Changing a minibinder against FMN reductase

The target was FMN reductase, a sulfate starvation-induced protein from Enterobacteriaceae. Its site comprised largely hydrophobic strands and the helices and loops around them.

Target sequence: MRVITLAGSPRFPSRSSSLLEYAREKLNGLDVEVYHWNLQNFAPEDLLYARFDSPALKTFTEQLQQADGLIVATPVYKAAYSGALKTLLDLLPERALQGKVVLPLATGGTVAHLLAVRLCP

Starting binder: HSEARVRSSVGILDSILRSAAREAEEAAADSPKGQAAIKAQDYDDGDMYYFTVVINAPDDPDSEPPVLEVLDEALEVFLERMREAQ

Backbone model:
């Protein structure tokens, strides 16, 4: 069983990367293979200028194709998810997540004082 | 006409992330002290299995379930769905 974790923050370290580090440690303890990615693993120009031939993008897409699941965490900016994460999603094949289980995590709250977790109906 | 558009799996994730982000910001605005609540929603949309967890931890760790307990529960559901999809 193979999982990709993707920290969608333009910053590192971040609340997103901290949540995913915990998730990775937990999953590794359950004999789940985890491949972790931060947006910093991509060349910024490759994402910003939509370079579909980016080497990091190719590697990520190949690993994603072989994965059973994806956990993606994003900060909340202006009631939306990270624009930096959007630049990566825009470059993926349209069916890149087909057949996969996806766990999206959105982290909100004040910058200095929270690991933000809330379930609100 | 293409009104019944074939949704890309990435397009579904974009939509889910937009919804989760709005919910997290609204929850943060409604409670200055914050509220910890987990909402795990199970969706089956074609060839993709997903669920949404909106996470907005309180400023006061004594007032709600810890972030890590919430994440542990979400990870259990995530693993179960992966086993079922195999």

The binder's second strand paired with the target strand around V102. Its first helix lay against target Y81, L89 and L97, and its second against target Y22, V101 and L103. All structures and shifts in binding described here were computed, not measured. Each mutant was made from the best binder so far, the incumbent, and compared with it.

With I38L, K39S, F51M and D72E, the binder was expected to bind about as tightly. Binder E72 preserved aspartate's hydrogen bond to target Y22 and salt bridge to target K26. The pose shifted and position 51 lost its hold on target V102 and L103, with no evident net cost. The starting design remained the incumbent.

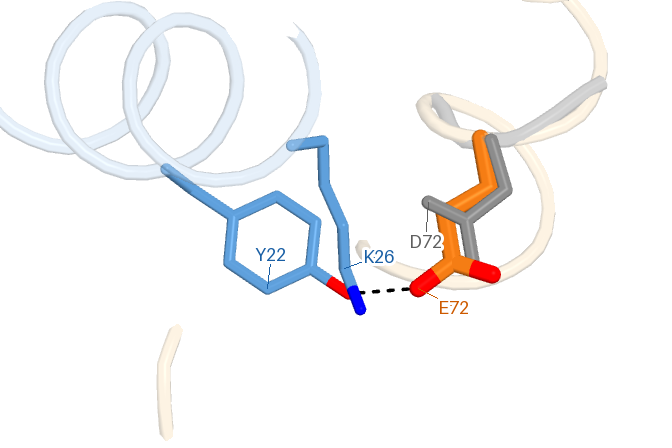
D72E beside target Y22 and K26, with the old side chain gray, the new one orange and target residues blue. Only one of the repeated predictions is pictured each time, with dashes for its possible hydrogen bonds; the text counts only contacts that most of the models share.

Next came V10K, A21I, A28H and Y50Q, giving a predicted looser binder. Although I21 reached more of the target, K10 gave up valine's contacts with target L92, E94 and L97. Lysine's charge may have suited that leucine-rich patch poorly.

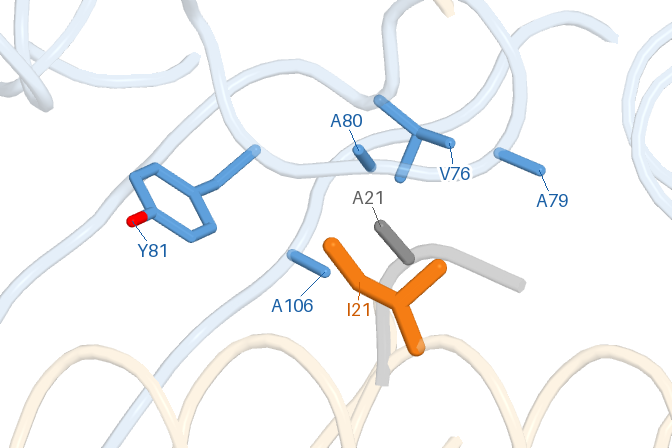
A21I among target V76, A79, A80 and Y81.

I'd call Y50S with F78Y neutral for predicted binding, and neither was kept. Binder Y78 retained most of phenylalanine's packing and hydrogen-bonded to the backbone of target L70 and V101, perhaps just repaying the cost of burying a hydroxyl. Binder S50 rested against target V102.

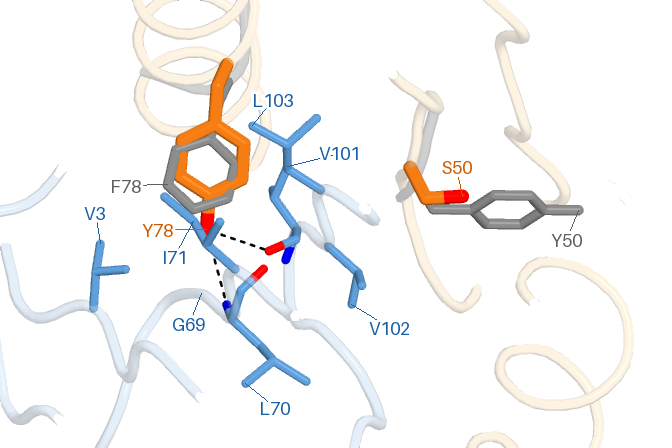
F78Y and Y50S with target L70, V101 and V102.

With S8N, A28R, D47G and N56Y, the binder was expected to bind more tightly, and this mutant became the incumbent. Binder Y56 lay against target G108 and G109, which asparagine had only grazed; glycines leave backbone exposed for a ring to cover. Binder G47 lost contact with target Q98 but kept its backbone bond to target G99. The pose shifted, and no single change could be credited.

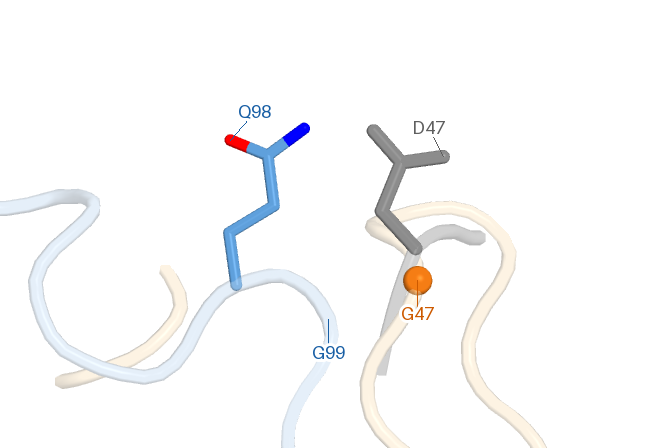
D47G beside target Q98 and G99.

L17H and M48V were evaluated next, and the result was a far looser binder in the prediction. Binder H17 reached beyond target Y81 to V72, T74 and P104, possibly burying a polar ring without a partner. The shorter V48 lost methionine's contact with target V102.

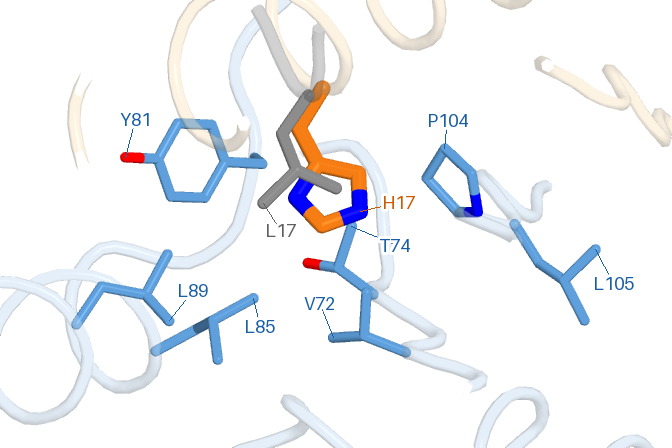
L17H among target V72, T74, Y81 and P104.

I'd call G46L with F51V a big winner for predicted binding, and both were carried forward. Binder L46 formed a backbone hydrogen bond with target G99, which glycine had hardly touched. Binder V51 kept phenylalanine's contacts with target V102 and L103. A less flexible loop and a strand-favoring valine may have steadied the pairing.

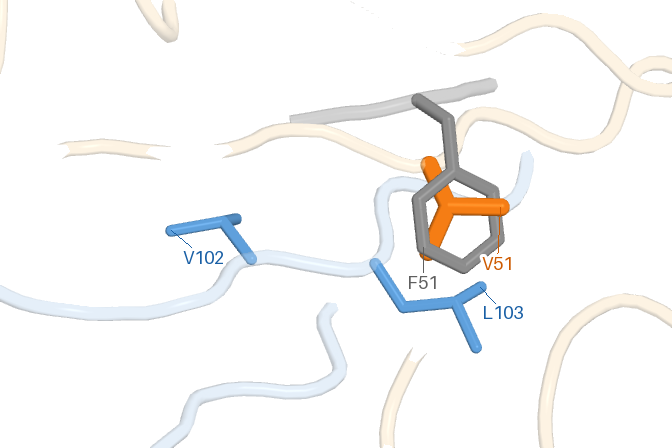
F51V beside target V102 and L103.

With L46H, I55P, L68F and L71M, the binder was expected to bind far less tightly. Proline lacks an amide hydrogen, and binder P55 lost isoleucine's backbone bonds to target A106 and G108, while H46 let go of target G99. The pairing apparently frayed at both ends, although F68 and M71 still met target Y22.

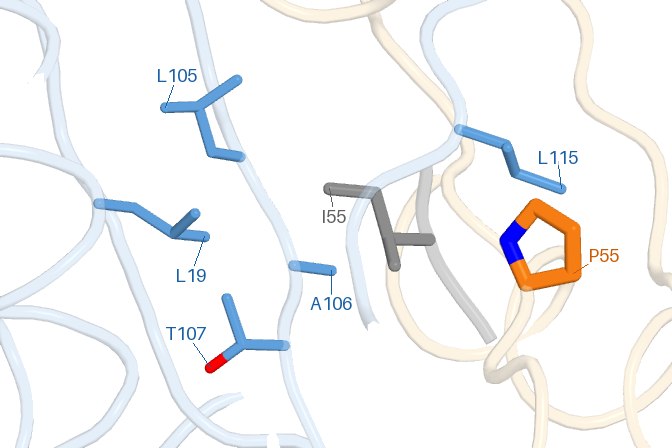
I55P near target L105, A106 and T107.

The mutant carrying A20R, D60Q, F78E and R81Y was modelled as a far looser binder. Binder F78 had nestled among target V3, I71, V101 and L103, whereas glutamate reached only V101. Placing a charge in that hydrophobic pocket was probably the main cost. Position 81 kept its contact with target V101.

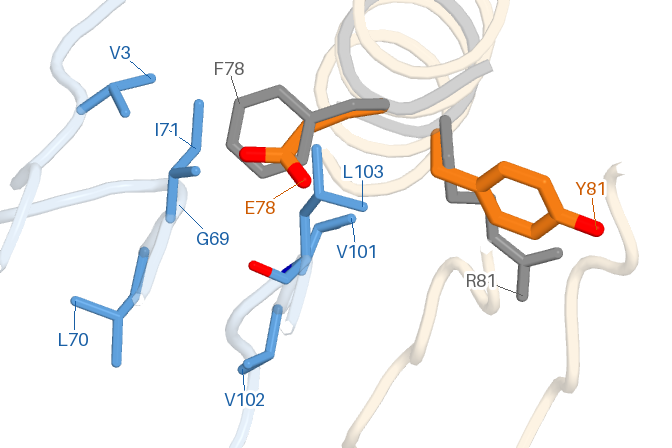
F78E and R81Y with target V3, I71, V101 and L103.

I'd call R28Q with V53G a heavy loser for predicted binding. Position 28 stayed marginal, but position 53 lost its backbone bonds to target P104 and A106 and its packing against target L105. Glycine probably left the strand too flexible and too bare.

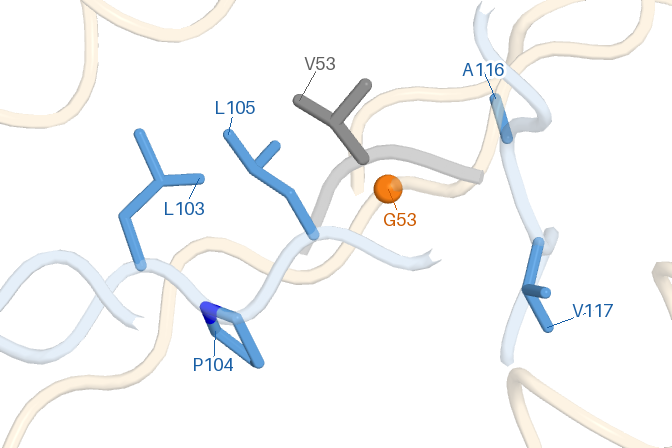
V53G near target L103, P104 and L105.

With L17M, R22A, A74V and R81F, much weaker binding was expected. Binder M17 added contacts with target V72, T74 and P104, V74 with target L114, and F81 with target A116. Elsewhere, binder L13 lost target L89. Crowding was possible, but the contacts did not clearly explain the drop.

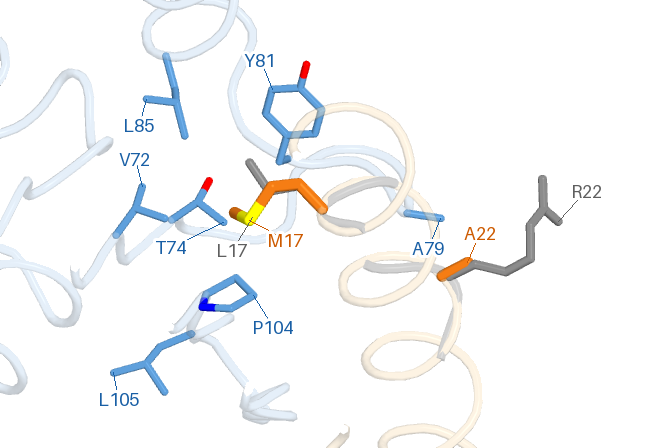
L17M and R22A with target V72, T74, A79 and Y81.

Evaluating L17H, A20I, V53I and R81H gave a far looser binder in the model. Binder H17 and I20 both reached target P104, the pose shifted, and I53 lost valine's backbone bonds to target P104 and A106. Added bulk may have pushed the strands apart.

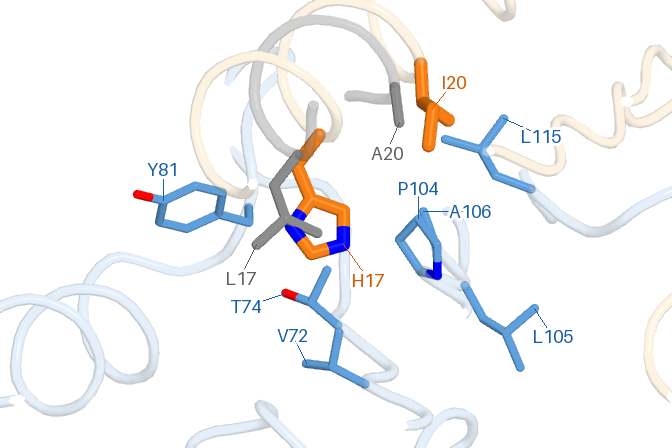
L17H and A20I with target T74, Y81, P104 and L115.

I'd call N8T, A21M, D59P and L79K a decidedly losing set for predicted binding. Binder M21 extended to target T74 and A106, while K79 traded target L27 for M1, L30 and V32. The pose moved, and binder L13 and I16 left target P104, suggesting that new contacts displaced better ones.

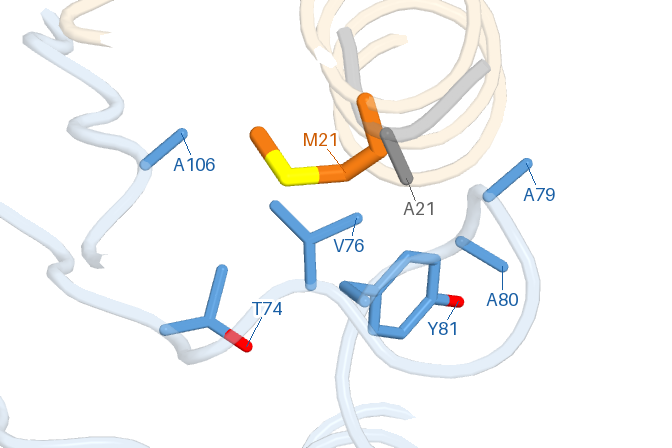
A21M among target T74, V76, Y81 and A106.

With R22K and L46V, the binder was expected to bind far less tightly. Position 22 still only brushed target A79, and V46 kept the backbone bond to target G99. Binder M48, T52 and L75 lost some packing, but the contacts left the size of the effect unexplained.

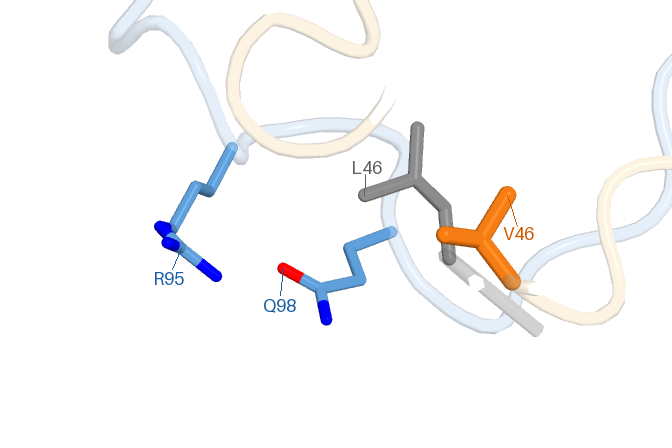
L46V near target R95 and Q98.

S9P and Y49P came next, yielding a far looser predicted binder. Binder S9 had hydrogen-bonded to the backbone of target E94, A96 and L97, and Y49 had paired with target K100 and V102. All these bonds vanished, consistent with proline having no hydrogen-bond donor.

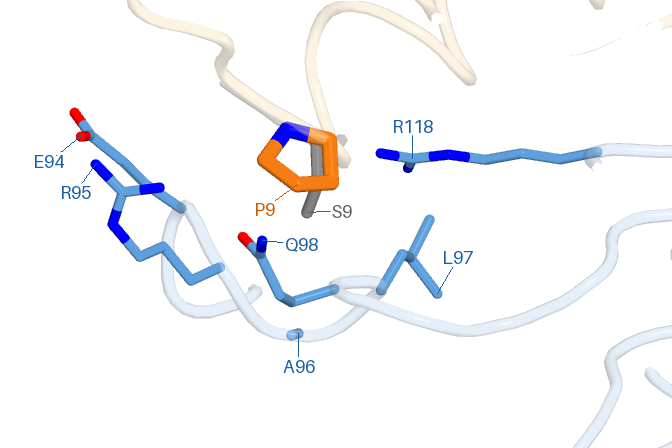
S9P beside the target loop from E94 to Q98.

I'd call L13E with A57G a major loser for predicted binding. Binder L13 had touched target V72, L89, L97 and P104; glutamate kept only L97, probably because its charge was unwelcome there. Binder G57 also lost alanine's backbone bond to target T110 and contact with target V111.

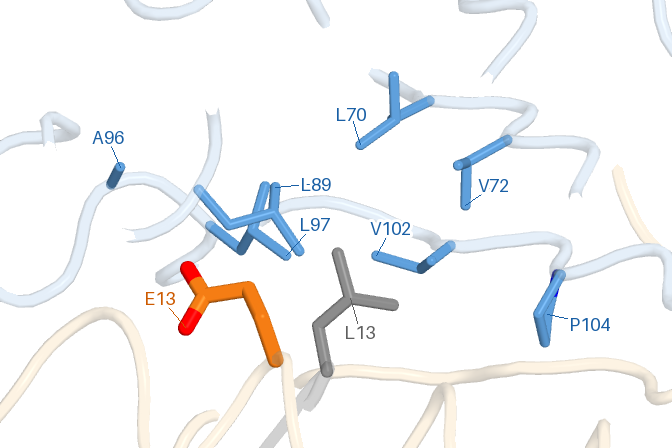
L13E among target V72, L89, L97 and P104.

With A24V and Y50F, the binder was expected to bind more tightly, making this mutant the incumbent. Binder V24 settled against target V76 and A106, plausibly filling space that alanine had left. Binder F50 kept tyrosine's contacts with target V102 and P104 while shedding a hydroxyl beside those nonpolar residues. Either change could have helped.

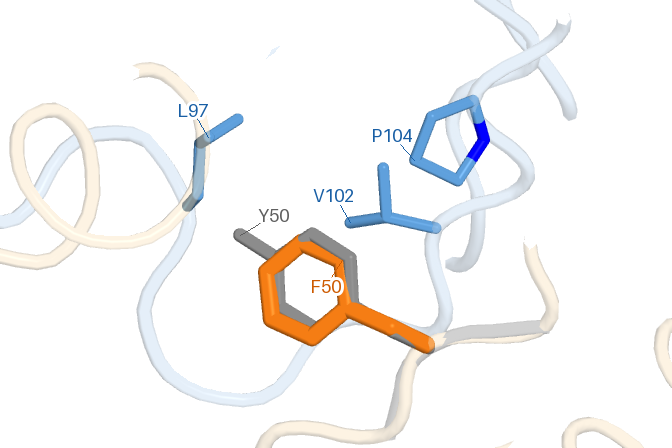
Y50F beside target L97, V102 and P104.

The mutant with V24A, V51F, V54L and Y56N was computed to be a far looser binder. Returning to the starting residues loosened position 24 from target V76 and A106, and position 56 from target G109. Contacts at 51 and 54 were unchanged. This fitted the earlier gains without isolating their source.

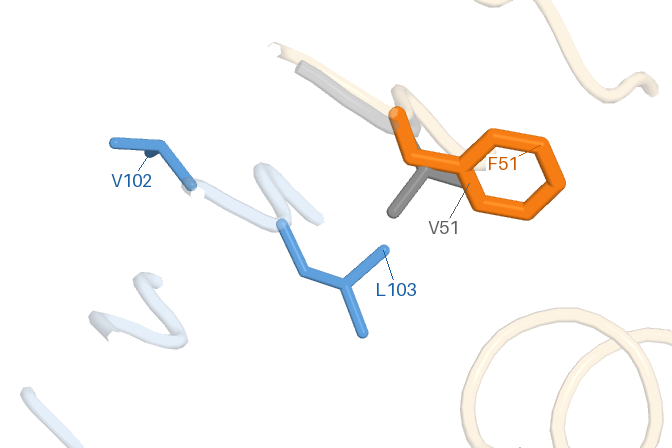
V51F beside target V102 and L103.

The best design was therefore the incumbent carrying S8N, A24V, A28R, G46L, D47G, Y50F, F51V and N56Y. It was predicted to bind far more tightly than the start, with a confidently modelled interface.

Final binder: HSEARVRNSVGILDSILRSAAREVEEARADSPKGQAAIKAQDYDDLGMYFVTVVIYAPDDPDSEPPVLEVLDEALEVFLERMREAQ

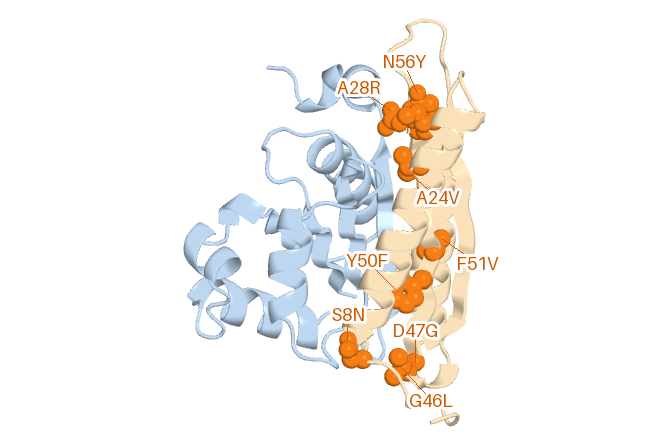
The final complex, with the target pale blue, the binder pale orange and side chains that differ from the start as orange spheres.

The predictions favored unbroken backbone pairing along target G99 to T110, supported by binder L46, Y49, V51, V53, I55 and A57, with rings at 50 and 56. On either side they favored fitted hydrophobic side chains: leucine at binder 13 and 17, valine at 24, and phenylalanine or tyrosine at 78. The best design's polar anchors included serine at 9, against the target's loop backbone, and an acid at 72, facing target Y22 and K26.

Because changes came in groups, these preferences remained inferences. The predictions disfavored mutants with proline at 9 or in the paired strand, glycine at 53 or 57, charge at 10, 13 or 78, or replacements for leucine at 17 and 46. They also gave no reliable reward for extra contacts, especially where added bulk at 20 or 21 came with the loss of existing packing.